User: The target is CRISPR-associated exonuclease Cas4 from Thermoproteaceae.

Target sequence: MTYKPTPKDVLELMWCPRYLWYMRHIPLPPTERMLAGKRAEAAAVRRLSAMLKAEPKLVYVDVGWARGVIDAVAKRRSPVEVKLGPRREIYRWQLYAEAYLLANALRMAVYEAYIYYIDRDQLDKYAIGPDELKTGEILLKKAKKVVEGPPPISSKTPKCGYCEYRNICEIAQA

Starting minibinder: QPITVLVLDLDELAAYSEENGIDLLRDVGGGESPPELYDPEDAEEMSEEEEEMYRAVFNDPDF

In silico complex, binder last:
């Protein structure tokens, strides 16, 4: 079927475009930490509901050319992303893509978005305006172009030592 | 274009994913790849390499 970019693709794009390409064309089984994170999400939803008036359910959105799953929606219109692990600035781009999807699906302004860090019990708030929504749209479009094109050329960096595809990636092996 | 919004628990999402032949569970939060493969203690701030990747994505017309 036709590929549709997601906010998770945006996170992977920003980590490494070639990694995104591998994840979509040569997918690997989930790691145990990824599985643990998915299970922990349900417990976090209950706390978020108390803290933010978040719906205790996932929200799936498809706007025709892009789609995603939002971990929770607070205050009727604010996306919440749940993370198991440390704070990372890279997660903001995933959040901007979620805000874009939600704003377009609901036809509502999105003014705030959140990242909840389970292990730290910490909630980070992000202001959302037209620039952040546009960024989300742009990154979803770029993720689509990467996945639909040839494997992109990336620079070798220290992250390559941790990459799941390091053994087949010619950039990582260089 | 048709717009879909569904409010689901995890089991309902899994059933929807299977019925439609799409992997939506990869998008559920809590566990993250690739940040989980990266040493969290070394990566709490945006690294120089993350900043370079950000600029490359935004400024490269081929992305």
């Amino acid at each position: 079927m036709t590929y549709k970019p997601t906010p998770k693709d945006v996170l992977e794009l920003m980590w490494c475009p070639r990694y995104l390409w591998y994840m979509r064309h040569i997918p690997l089984p989930p790691t145990e930490r990824m599985l643990a994170g998915k299970r922990a999400e349900a417990a976090a939803v209950r706390r978020l509901s108390a803290m933010l008036k978040a719906e205790p359910k996932l929200v799936y959105v498809d706007v025709g050319w892009a789609r995603g799953v939002i971990d929770a929606v607070a205050k009727r219109r604010s996306p919440v992303e749940v993370k198991l692990g440390p704070r990372r600035e890279i997660y903001r781009w995933q959040l901007y893509a979620e805000a874009y999807l939600l704003a377009n699906a609901l036809r509502m302004a999105v003014y705030e978005a959140y990242i909840y860090y389970i292990d730290r019990d910490q909630l980070d708030k992000y202001a959302i305006g037209p620039d952040e929504l546009k960024t989300g749209e742009i990154l979803l479009k770029k993720a689509k172009k990467v996945v639909e094109g040839p494997p992109p050329i990336s620079s070798k960096t220290p992250k390559c030592g941790y990459c799941e595809y390091r053994n087949i990636c010619e950039i990582a092996q260089a | 274009q048709p717009i879909t919004v569904l409010v689901l628990d995890l089991d309902e999402l899994a059933a929807y994913s299977e019925e439609n032949g799409i992997d939506l569970l990869r998008d559920v939060g809590g566990g993250e790849s690739p940040p989980e493969l990266y040493d969290p203690e070394d990566a709490e701030e945006m690294s120089e390499e993350e900043e370079e990747m950000y600029r490359a994505v935004f400024n490269d017309p081929d992305f």

Reply: Every structure and binding effect discussed here is computed, not measured.

User: What does Pro2Tyr/Ser33Lys/Pro34Tyr do to the binder?

Reply: Predicted affinity decreases. Binder Lys33 gains a salt bridge to target Glu164 and rests against Tyr19 and Met34. Binder Tyr34 keeps proline's contact with target Trp15 but exchanges Tyr19 for Leu11, while position 2 stays peripheral. The larger ring may fit poorly, though no mutation is isolated. The starting design remains the current lead.

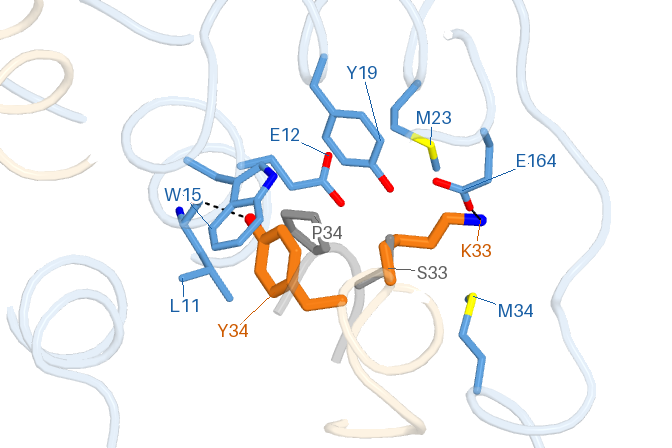
Pro34Tyr/Ser33Lys near target Leu11, Trp15, Tyr19 and Glu164, with old side chains gray, new ones orange and target residues blue. Only one of the repeated predictions is pictured each time, with dashes for its possible hydrogen bonds; only those that persist from model to model count as bonds in the text.

User: What about Phe58Pro?

Reply: It is predicted to be harmless, but no better, and is not kept. The binder's third helix loses phenylalanine's packing against target Thr135, Ile138 and Leu139. The pose shifts and binder Leu37 meets target Trp15, which may compensate.

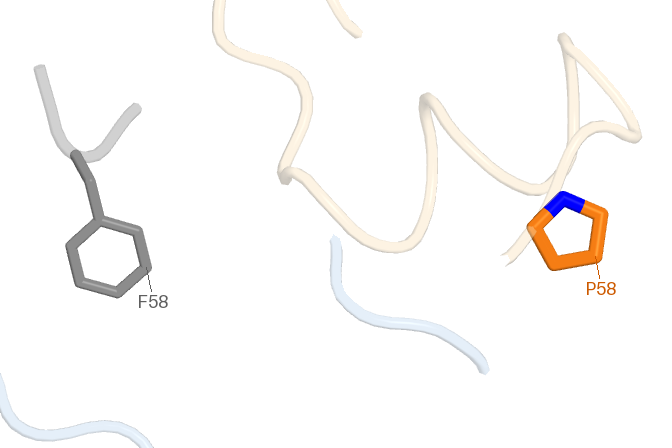
Phe58Pro, with the old binder superimposed on the new pose.

User: And Thr4Asn?

Reply: The calculation disfavors it. Both residues hold the binder's strand to target Asp62 through backbone hydrogen bonding, but only threonine lies against target Tyr60. Its branched, methyl-bearing side chain probably suits both the strand and that ring, and it stays.

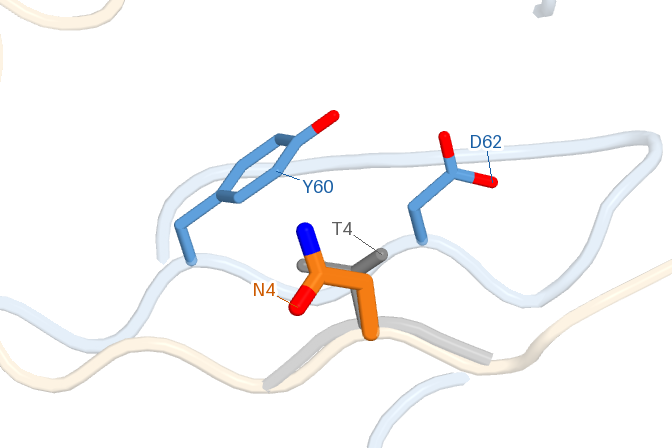
Thr4Asn beside target Tyr60 and Asp62.

User: How does Pro34Ala fare?

Reply: Predicted affinity is higher, making this the current lead. This loop position still touches target Trp15 and Tyr19, and now adds Tyr162 and a backbone hydrogen bond to Glu164. Alanine is small and has the backbone NH that proline lacks, which may let the loop settle closer. Nearby, binder Glu36 gains a salt bridge to target Lys83.

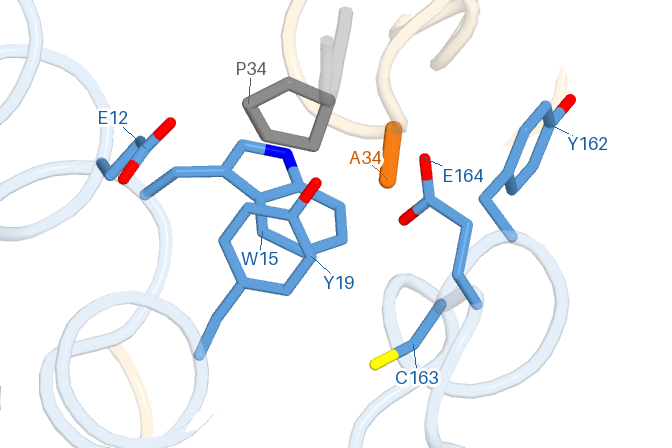
Pro34Ala among target Trp15, Tyr19, Tyr162 and Glu164.

User: What happens with Ala34Leu/Tyr54Trp/Asp60Glu?

Reply: It comes out behind in the prediction and is dropped. Binder Leu34 touches target Leu11, Trp15 and Arg88, giving up Tyr19, Tyr162 and the Glu164 bond. Binder Trp54 adds target Leu13 to its Met14 contact, and position 60 keeps its backbone bond to target Lys142, so bulk at 34 is the likeliest cause.

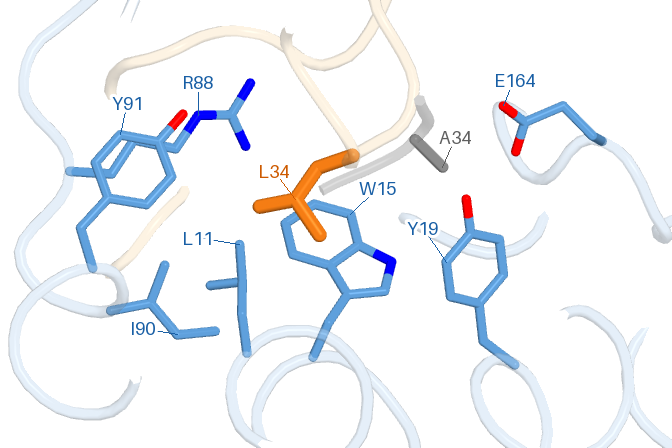
Ala34Leu near target Leu11, Trp15, Tyr19 and Arg88.

User: And Gly21Tyr/Glu36Tyr/Tyr38Trp/Phe58Ser?

Reply: Predicted affinity is far lower, so the current lead stands. The variant cannot be placed reliably, leaving its contacts unknown. It removes the charge paired with target Lys8 and Lys83, enlarges the ring against target Trp15, Lys159 and Tyr162, and deletes the ring against target Met14 and Trp93. Any of these could matter.

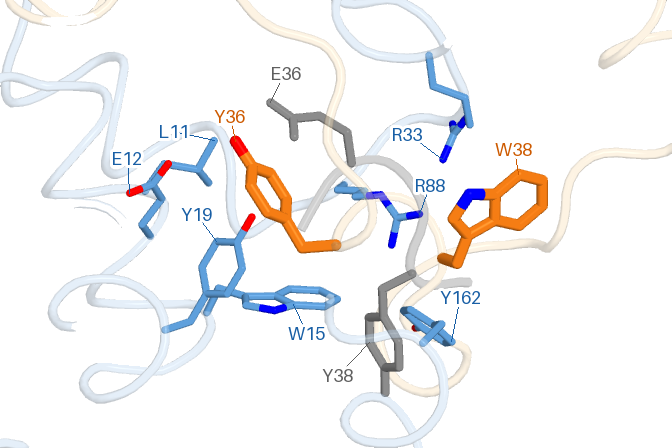
Tyr38Trp/Glu36Tyr with target Leu11, Trp15, Arg88 and Tyr162.

User: What does Glu12Ser/Glu36Asp/Met53Phe do?

Reply: Predicted affinity is about unchanged, and the mutations are not kept. Binder Ser12 loses the salt bridge to target Lys57. The shorter Asp36 still pairs with target Lys83 but no longer Lys8, and hydrogen-bonds to Tyr91 and Arg88. Binder Phe53 adds target Leu13 alongside Pro17. Gains and losses may cancel.

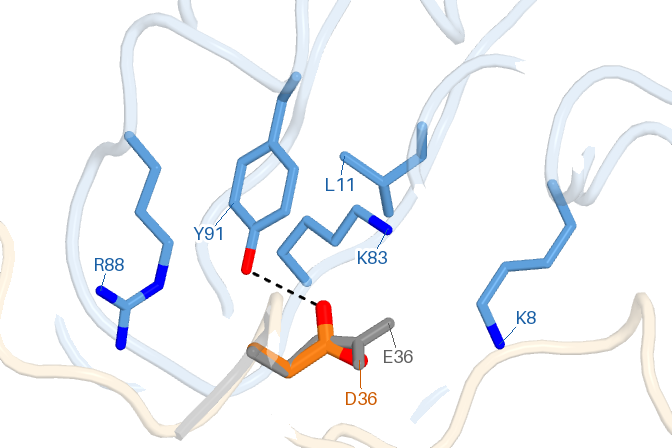
Glu36Asp near target Lys8, Lys83, Arg88 and Tyr91.

User: How about Val5Ile/Glu32Gly/Glu36Trp/Glu49Gln?

Reply: This set is predicted to be harmful and is discarded. Binder position 32 loses its salt bridge to target Arg33, and position 36 trades those to target Lys8 and Lys83 for contact with Trp15. Binder Ala34 also lets go of target Tyr162 and Glu164. New packing by Ile5 on target Ala105 and Gln49 on target Thr157 apparently cannot compensate.

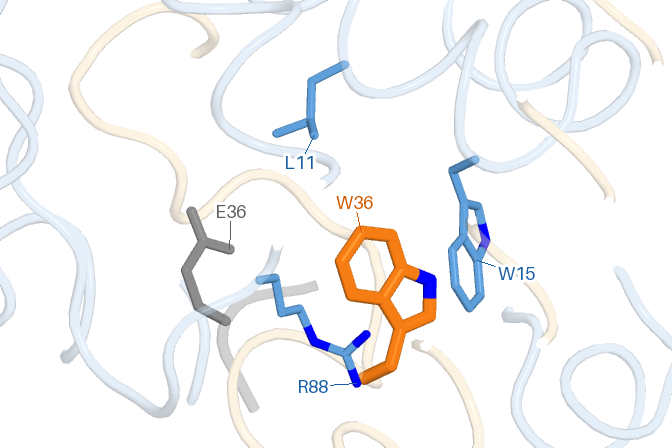
Glu36Trp near target Leu11, Trp15 and Arg88, with the old binder overlaid on the new pose.

User: What comes of Ala43Val/Glu50Asp/Ala56Arg/Val57Ile?

Reply: Predicted affinity increases, and this becomes the current lead. Where alanine made little contact, binder Val43 reaches target Pro158, Lys159 and Tyr162. Binder Arg56 gains a hydrogen bond to the backbone of target Ile153, Ile57 extends its packing to target Met14, and Asp50 preserves the salt bridge to target Lys159. Fuller hydrophobic packing plausibly helps, but the credit belongs to the set.

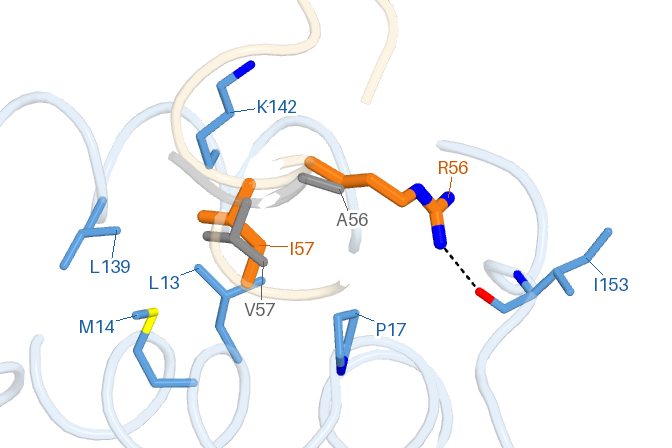
Val57Ile/Ala56Arg beside target Leu13, Met14, Lys142 and Ile153.

User: And Ile3Met/Asp39Glu/Phe58Tyr?

Reply: The calculation strongly disfavors it, so nothing carries forward. Binder Met3 moves from target Ala105 to Val63, and Glu39 loses the backbone bond to target Tyr162. Binder Tyr58 touches target Thr135 and Ile138 but leaves Met14, Trp93 and Leu139. A hydroxyl may suit that greasy patch poorly, but proline was tolerated earlier, so lost packing there is an incomplete explanation.

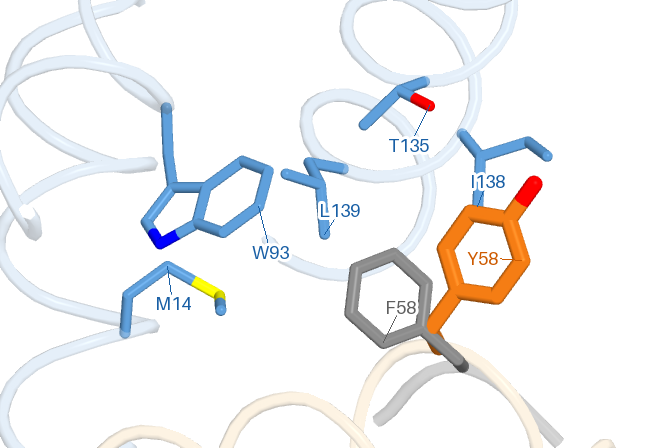
Phe58Tyr among target Met14, Trp93, Thr135, Ile138 and Leu139.

User: What does Gly30Tyr do?

Reply: It comes out level in the prediction and is not kept. Glycine only grazes the target, whereas tyrosine lies against target Lys83. Losses nearby, including binder Ala34's contact with target Tyr162, may offset that.

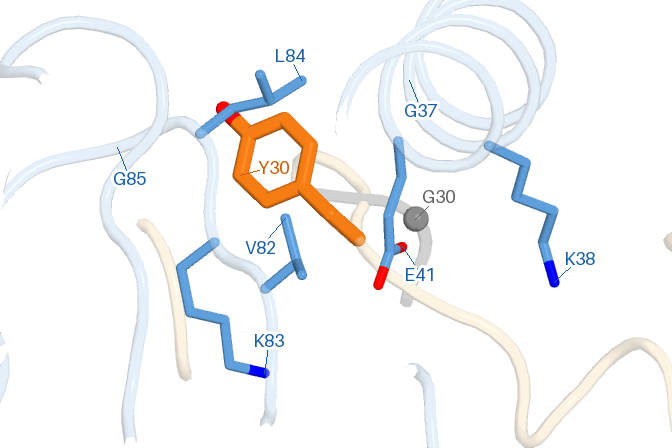
Gly30Tyr near target Lys38, Glu41 and Lys83.

User: How does Gln1Asp/Pro35Arg/Asp42Phe/Arg56Tyr fare?

Reply: Predicted affinity decreases sharply, leaving the current lead in place. Binder Arg35 retains target Trp15 but loses proline's contacts with Leu11 and Tyr19. Binder Phe42 swaps a hydrogen bond to target Tyr162 for contacts with Trp15 and Arg88. Tyr56 loses the bond to target Ile153, while Asp1 still touches target Gly64. Losing both a rigid proline and polar anchors may unsettle the fit.

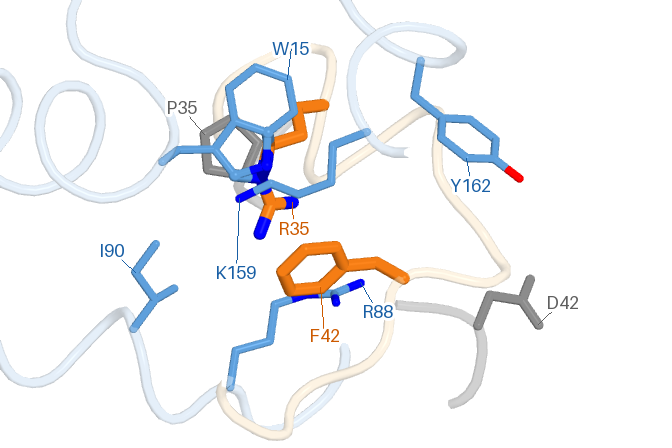
Pro35Arg/Asp42Phe near target Trp15, Arg88 and Tyr162, with the old binder overlaid on the new pose.

User: What about Ala34Gly/Glu45Asp/Phe58Met?

Reply: Predicted affinity is lower, and the set is dropped. Binder Gly34 keeps the backbone bonds to target Tyr19 and Glu164 but, lacking a methyl, loses the packing against Trp15, Tyr19 and Tyr162. Binder Asp45 no longer reaches target Glu89, and Met58 leaves target Met14, Trp93 and Thr135. Each could contribute.

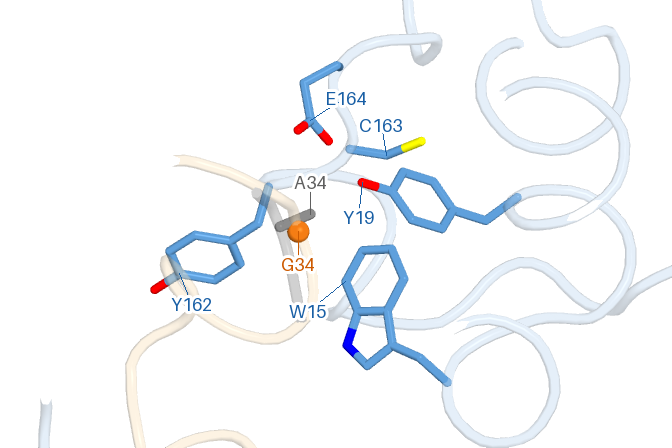
Ala34Gly among target Trp15, Tyr19, Tyr162 and Glu164.

User: And Ala34Ile?

Reply: It is predicted to be harmful, so alanine stays. Isoleucine touches target Leu11, Glu12, Trp15 and Ile90, but forfeits Tyr162 and the backbone bonds to Tyr19 and Glu164. This round isolates the position and suggests that bulk pushes the loop off its hydrogen-bonding partners.

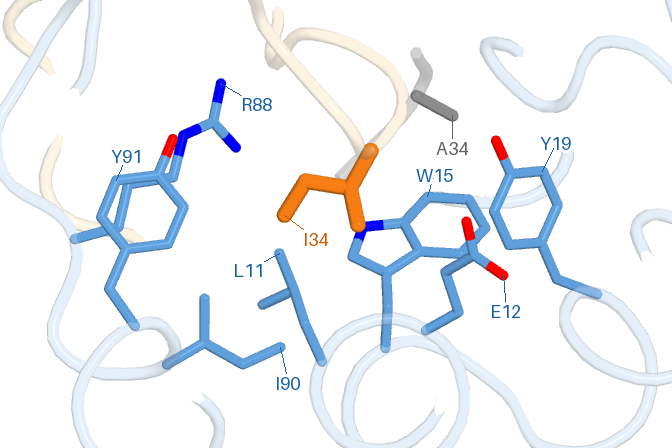
Ala34Ile near target Leu11, Glu12, Trp15 and Ile90.

User: What happens with Gly30Tyr/Glu51Leu/Arg55Asp?

Reply: It comes out ahead in the prediction and becomes the current lead. Binder Tyr30 now rests on target Lys38, which glycine only brushed. Positions 51 and 55 make no lasting target contact before or after, although in their helix Met53 gains target Met14 and Trp15. Since Gly30Tyr alone was neutral, the helix mutations may help indirectly; the contacts do not show how.

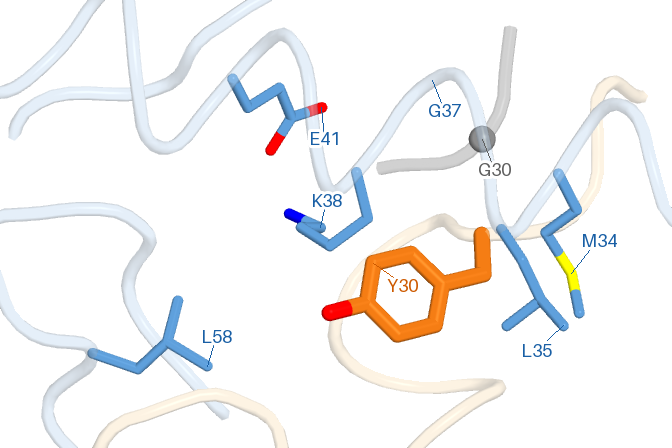
Gly30Tyr near target Met34, Lys38 and Glu41.

User: How about Leu10Phe?

Reply: Predicted affinity hardly moves, so leucine stays. Phenylalanine in the binder's first helix keeps the contact with target Lys38 and adds Arg39. Those flexible, charged side chains may offer a larger ring little advantage.

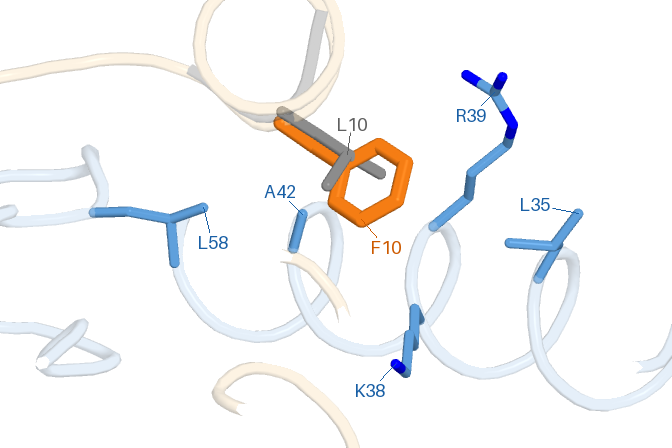
Leu10Phe beside target Lys38 and Arg39.

User: Which design is best overall?

Reply: The one carrying Gly30Tyr/Pro34Ala/Ala43Val/Glu50Asp/Glu51Leu/Arg55Asp/Ala56Arg/Val57Ile. Its predicted affinity is far higher than the starting design's, and its interface is modelled with confidence.

Final sequence: QPITVLVLDLDELAAYSEENGIDLLRDVGYGESAPELYDPEDVEEMSEEDLEMYDRIFNDPDF

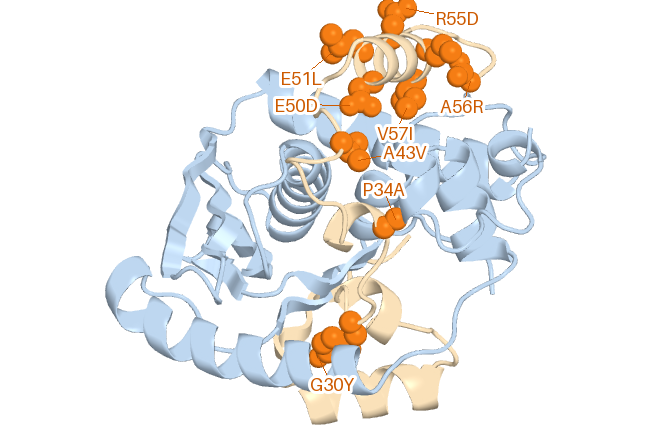
The final complex, with the target pale blue, the binder pale orange and side chains that differ from the start as orange spheres.

User: What does this target want from a binder?

Reply: The predictions favor a snug loop against target Trp15, Tyr19 and Tyr162. Alanine does best among the residues tried at binder position 34, apparently supplying packing while leaving room for backbone hydrogen bonds. Around it, the favored design keeps rigid Pro35, aromatic Tyr38 and acidic residues at 32, 36 and 42, facing target Arg33, Lys8 and Lys83, and Tyr162 respectively. The evidence for these comes from combined mutations.

The binder's strand pairs with target Leu58, Tyr60 and Asp62, with threonine favored over asparagine at binder position 4. Elsewhere, branched hydrophobic residues at binder 43 and 57, an acid at 50 and arginine at 56 are favored together, as are Tyr30, Leu51 and Asp55. Binder Phe58 covers a hydrophobic patch, though it was dispensable in the starting design.

The predictions argue against bulk or proline at binder 34 and, less certainly, against glycine there, aromatic replacements for the loop's acids, and a hydroxyl-bearing side chain at 58.